# Editing a nanobody against an XRE family regulator

The target is a bacterial transcriptional regulator of the XRE family.

Target sequence: MKDDIKYKLGRNIKIERIRKDITQEEFAEMIDMSLSYISKLEQGLTSPTALVLFKMSKALALPMEEFFKGIDL

Starting nanobody (both chains are numbered sequentially): QVQLQESGGGLVQAGGSLRLSCAASERIRRGTVVGWFRQAPGREREFLAQIILIGDSTYYAESVKDRTTISRDNAKNTVYLEMNNLNADDTGIYFCAARRYRFGQESFEYDYWGQGTQVTVSS

Every structure and binding effect described here is computed, and none has been measured.

## Around the target's Lys20, Asp21 and Ile22

The first step is I54V, in the nanobody's CDR2, where Ile54 rests against the target's Lys20, Ile22 and Leu60. Predicted binding stays about the same, so the starting design remains the baseline, the best design so far on which each step builds. Valine loses Lys20 but keeps Ile22 and Leu60, suggesting that these hydrophobic neighbours matter more.

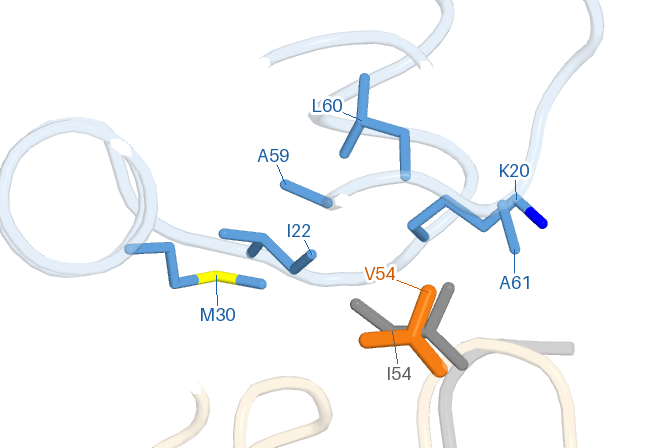
I54V near the target's Lys20, Ile22 and Leu60, with the old side chain in gray, the new one in orange and target residues in blue. Here and below, any dashes link polar atoms that lie close in one sampled model; the text follows the consensus of the predictions, so the two can differ.

R27Y replaces a CDR1 arginine that forms a salt bridge with the target's Asp21. The modelled interaction is essentially unchanged, and Arg27 stays. Tyrosine lies against Asp21 and hydrogen-bonds to it, apparently a fair trade for the charge pair.

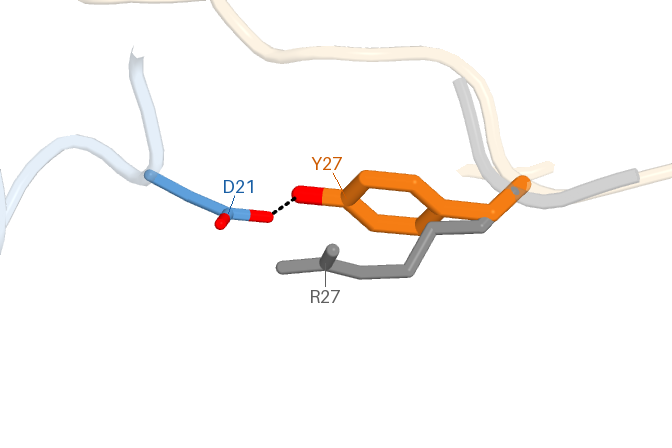
R27Y beside the target's Asp21.

I54Y puts an aromatic ring where isoleucine meets the target's Lys20, Ile22 and Leu60. This variant is a poorer predicted binder and is dropped. It has no reliable modelled placement, so crowding by the ring is only a possible explanation.

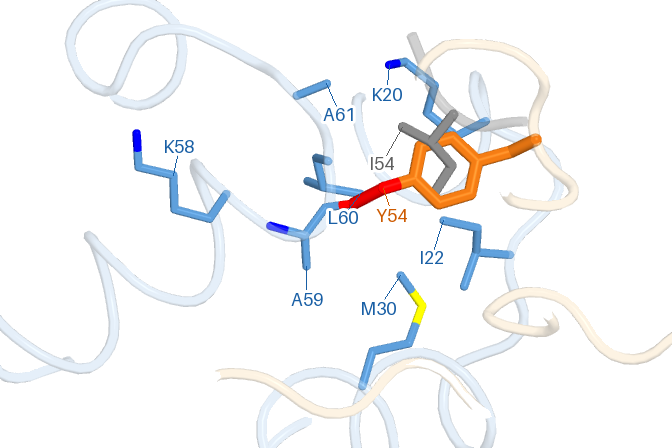
I54Y with the target's Lys20, Ile22, Ala59 and Leu60.

R30E reverses the charge of the nanobody's Arg30, which lies against the target's Lys20. The modelled interaction gets stronger, and this design becomes the baseline. Glutamate still touches Lys20, while the nanobody's Arg29 loses some close contact with the target's Glu26. No new salt bridge appears, so the likely benefit is removing a positive charge from beside a lysine.

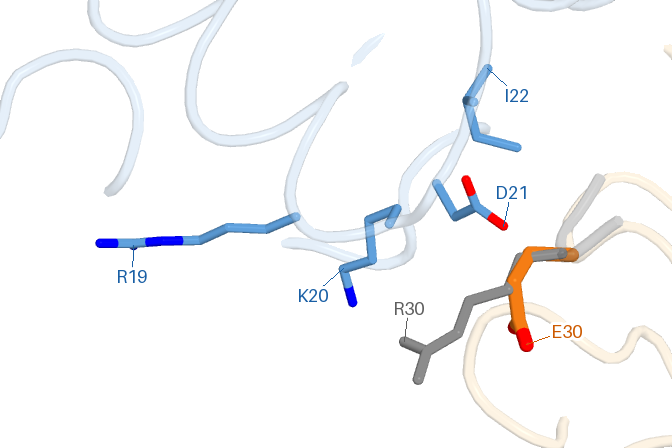
R30E near the target's Arg19, Lys20, Asp21 and Ile22.

## CDR3 and the flanking loops

E30P/Y101W changes two loops at once. The nanobody's Glu30 touches the target's Lys20, and Tyr101 in CDR3 sits on the target's Met30 and Ala59. The result is expected to be a much stronger binder, and both edits enter the baseline.

Pro30 settles against Asp21 and Ile22, and Trp101 adds Lys58 to the tyrosine's partners. The nanobody's Arg100 gives up its salt bridge to the target's Glu26. Proline may stiffen CDR1 and the larger ring may cover more nonpolar surface, but this step cannot divide the credit.

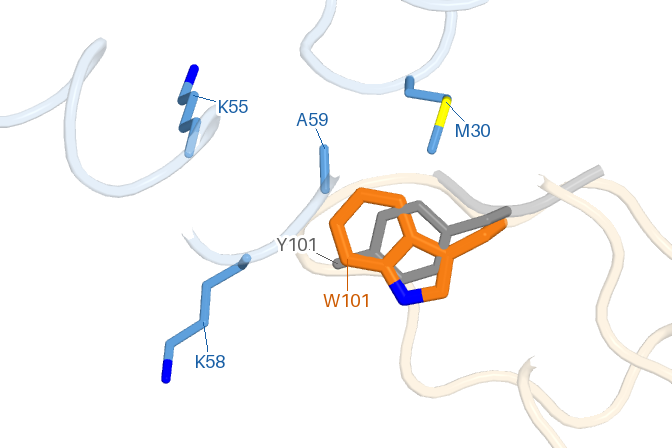
Y101W with the target's Met30, Lys55, Lys58 and Ala59.

Next comes I54F/F103Y. The nanobody's Ile54 touches the target's Lys20, Ile22 and Leu60. Its Phe103 lies against the target's Phe54, Lys55 and Lys58, with a backbone-to-backbone hydrogen bond to Met30. Together the edits make the modelled interaction much weaker, and neither is kept.

Tyr103 retains those contacts, but the new ring at position 54 trades Ile22 for Ala59 and Ala61. Pro30 also loses Ile22, while Arg100 regains Glu26. This hints that the ring shifts the nanobody, though the tyrosine's hydroxyl could contribute too.

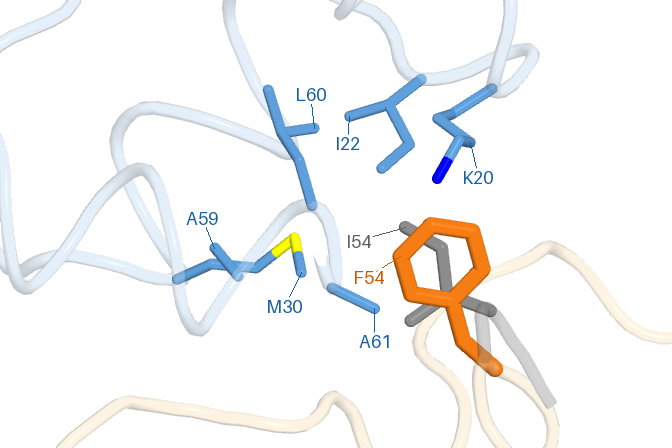
I54F among the target's Lys20, Ile22, Ala59, Leu60 and Ala61.

R102Y/F103Q alters neighbours in CDR3: Arg102, which forms a salt bridge with the target's Glu29, and Phe103, which covers the target's Phe54, Lys55 and Lys58. The pair yields a far poorer predicted binder, so the baseline stands. The model cannot place this variant with confidence. Losing the charge pair, the nonpolar ring or both could be responsible.

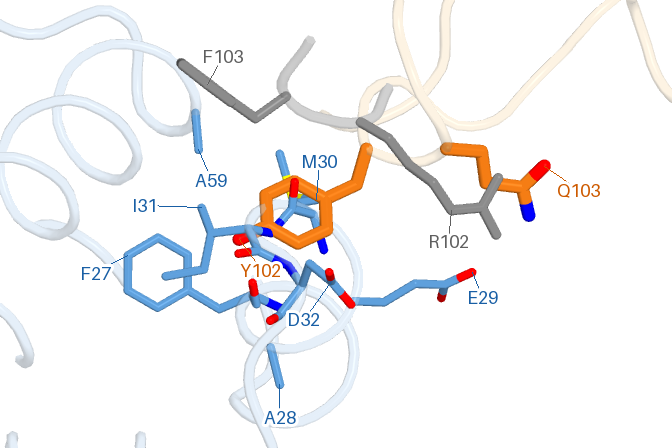
R102Y/F103Q, overlaid on the earlier design's pose, near the target's Glu29, Met30, Ile31 and Asp32.

## Charged contacts and their neighbours

R27K returns to the arginine paired with the target's Asp21. Predicted binding hardly moves, and arginine is retained. Lysine makes the same salt bridge. Taken with the tyrosine result, this suggests that the position accepts various side chains able to offer Asp21 a hydrogen bond.

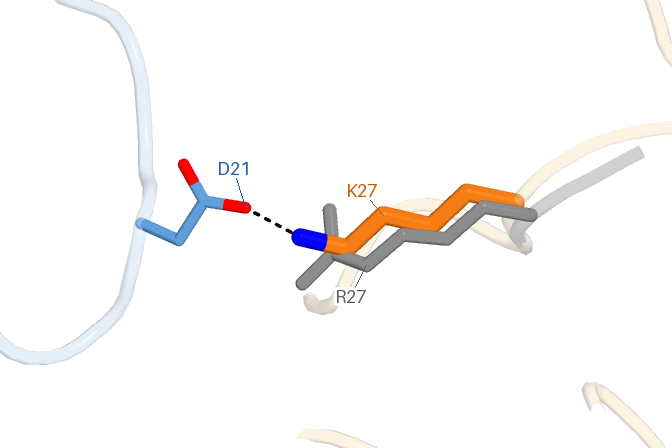
R27K next to the target's Asp21.

I54F/R100N combines the phenylalanine substitution at Ile54, beside the target's Lys20, Ile22 and Leu60, with replacement of Arg100, which in this baseline pairs with the target's Glu29. The modelled interaction gets much weaker, and the pair is discarded. No dependable binding arrangement emerges. Asparagine cannot form a salt bridge, but with a ring at position 54 as well, the importance of Arg100 remains uncertain.

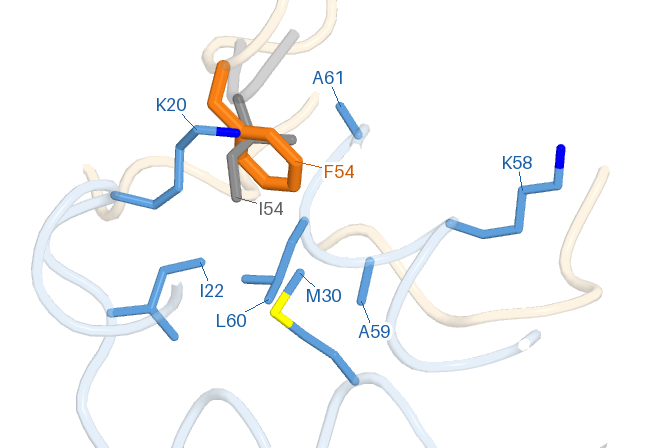
I54F near the target's Lys20, Ile22, Ala59 and Leu60.

R102T changes only Arg102, which lies along the target's Glu29 and pairs with its charge. A weaker binder is expected, so Arg102 stays. Threonine just grazes the target's Glu29 and Met30. It probably lacks both the reach and the charge that this contact needs.

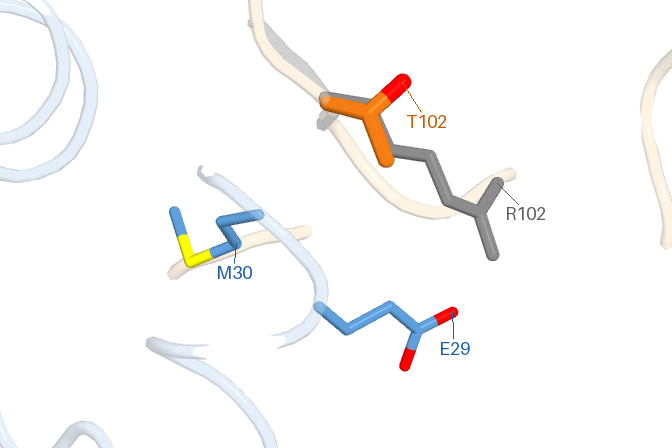
R102T beside the target's Glu29 and Met30.

F103E places an acid where Phe103 meets the target's Phe54, Lys55 and Lys58. The variant is a much poorer predicted binder and is set aside. Glutamate keeps the backbone hydrogen bond to Met30 and touches both lysines, but forms no salt bridge with them. Contact with the target's Phe54 disappears, as does Pro30's contact with Ile22. The site seems to want a nonpolar ring despite the nearby positive charges.

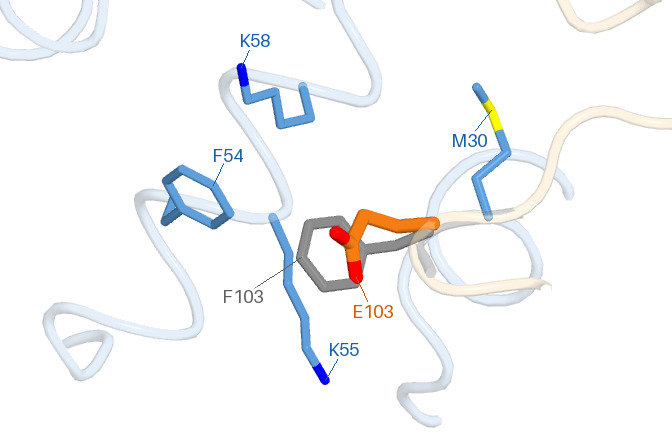
F103E with the target's Met30, Phe54, Lys55 and Lys58.

R29K swaps one positive residue for another. The nanobody's Arg29 forms salt bridges with the target's Asp21 and Glu26 and hydrogen-bonds to the Asp21 backbone. With lysine the modelled interaction gets far weaker, and the baseline keeps arginine. Lysine holds Glu26 but loses Asp21 altogether. Arginine's broad guanidinium group can donate hydrogen bonds in several directions, which probably lets it span both acids.

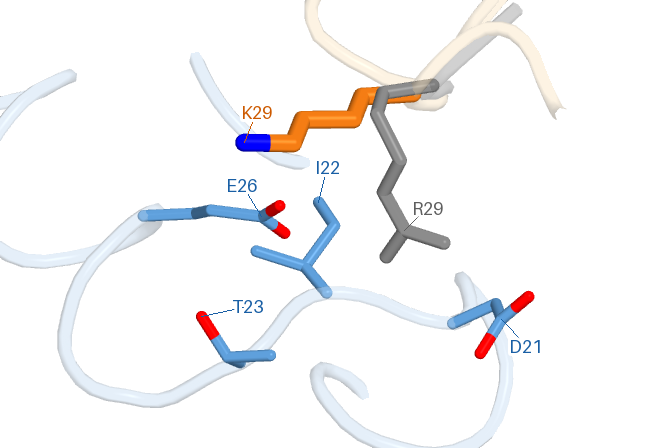
R29K near the target's Asp21, Ile22, Thr23 and Glu26.

## The surface from the target's Phe54 to Ala61

I54W brings the largest ring to the nanobody's Ile54, a neighbour of the target's Lys20, Ile22 and Leu60. This design is expected to be a much weaker binder and is not carried forward. Tryptophan keeps Ile22 but leaves Lys20 and Leu60 for Met30, Ala59 and Ala61. As with I54F/F103Y, Pro30 loses Ile22 and Arg100 returns to Glu26. Every variant with an aromatic here has fared worse, which suggests room for only a compact side chain.

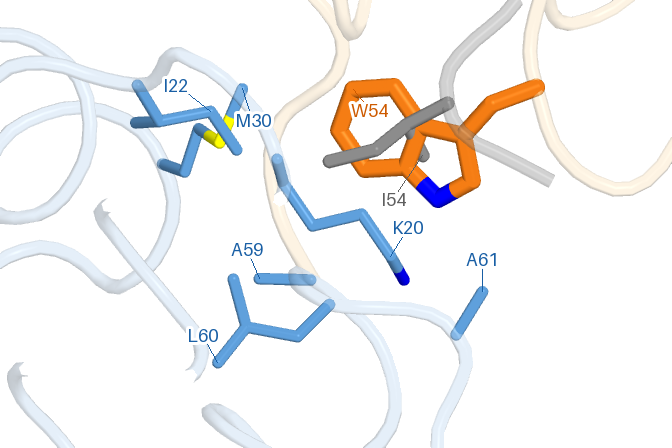
I54W among the target's Ile22, Met30, Ala59, Leu60 and Ala61.

F103R puts a positive charge in place of the ring that lies on the target's Phe54, Lys55 and Lys58. The modelled interaction gets much weaker, and Phe103 remains. The variant's placement is too uncertain to read contacts from. Repulsion by the lysines is plausible, but since glutamate also fares badly, loss of the ring is the simpler explanation.

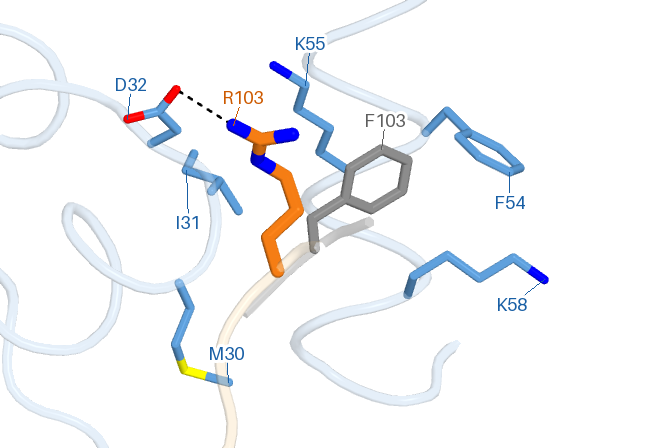
F103R near the target's Met30, Phe54, Lys55 and Lys58.

G55P edits a CDR2 glycine that only brushes the target's Ala61. It gives a far poorer predicted binder, so glycine stays. The model finds no convincing fit, and such a light contact hardly explains the loss. Proline may forbid a backbone shape that the loop needs.

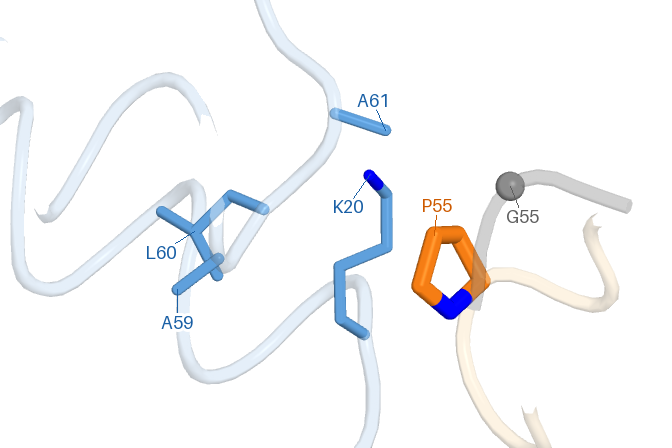
G55P beside the target's Ala59, Leu60 and Ala61.

W101L shrinks the tryptophan that spans the target's Met30, Lys58 and Ala59. A much weaker binder is expected, and Trp101 is kept. Leucine makes only glancing contact with Met30, and Phe103 slips from the target's Phe54 and Lys55 toward Ala59. The large ring appears both to cover its own patch and to hold Phe103 in place.

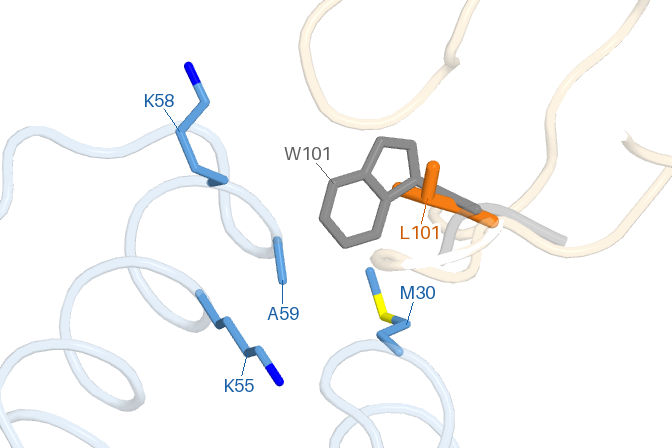
W101L with the target's Met30, Lys55, Lys58 and Ala59.

I52R changes a CDR2 isoleucine that has no consistent contact with the target. The modelled interaction gets stronger, and Arg52 joins the baseline. It lies against the target's Ala59 and hydrogen-bonds to the backbone of Lys58 and Ala59, while Ile54 lets go of Lys20. These target residues sit at the end of a helix, where exposed carbonyl oxygens are likely good partners for a long, positive side chain.

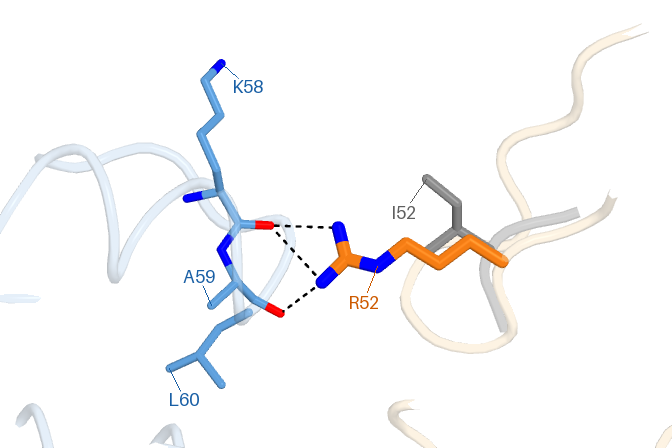
I52R next to the target's Lys58, Ala59 and Leu60.

L53W enlarges the adjacent Leu53, which also lacks any lasting contact with the target. Predicted binding is about level, and leucine stays. Tryptophan does not engage the target either. Arg52 loses its close fit against Ala59 and Ile54 loses Ile22, with no clear net cost.

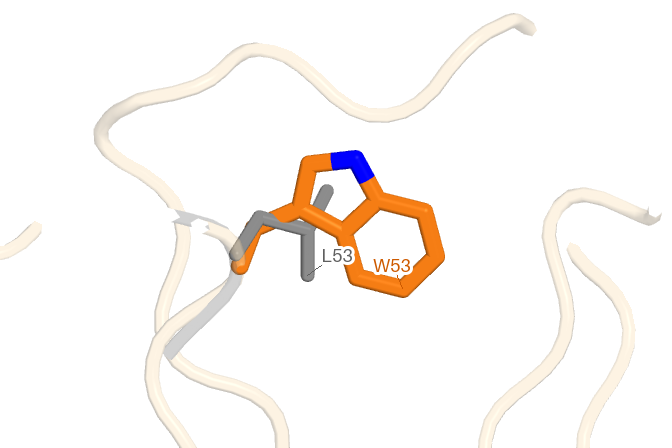
L53W, with no target residue close enough to draw.

## What this target wants from a binder

The best design carries R30P/I52R/Y101W relative to the start. It is a far better predicted binder, and its interface is modelled with confidence.

Final nanobody: QVQLQESGGGLVQAGGSLRLSCAASERIRPGTVVGWFRQAPGREREFLAQIRLIGDSTYYAESVKDRTTISRDNAKNTVYLEMNNLNADDTGIYFCAARRWRFGQESFEYDYWGQGTQVTVSS

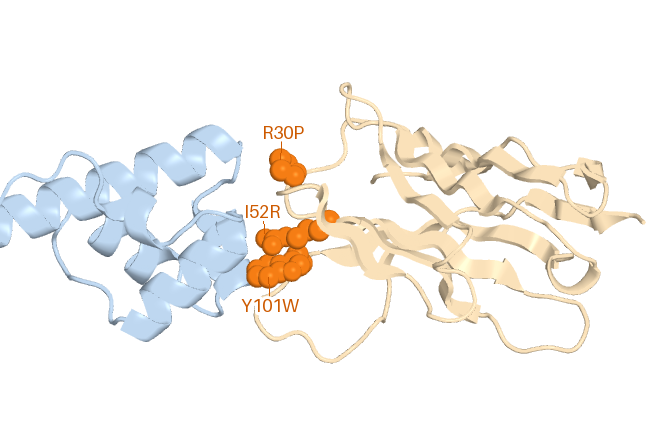
The final complex, with the target in pale blue, the nanobody in pale orange and the side chains that differ from the start as orange spheres.

The predictions favor a nonpolar centre. In CDR3, that means tryptophan at position 101 over the target's Met30, Lys58 and Ala59, and phenylalanine at 103 against the target's Phe54 and the lysines beside it. In CDR2, position 54 suits isoleucine or valine against the target's Ile22 and Leu60.

Around that centre, they favor arginines: at 29 to span the target's Asp21 and Glu26, at 52 to reach the backbone of its Lys58 and Ala59, and at 102 to pair with its Glu29. The nanobody's Arg100 also pairs with Glu29, though it is never edited alone. Position 30 does better without arginine, and proline there, introduced together with Trp101, fits against the target's Asp21 and Ile22. Positions 27 and 53 tolerate the substitutions tried.

The predictions argue against aromatic rings at nanobody position 54, proline in place of Gly55, leucine at 101, either charge at 103, threonine at 102 and even lysine at 29.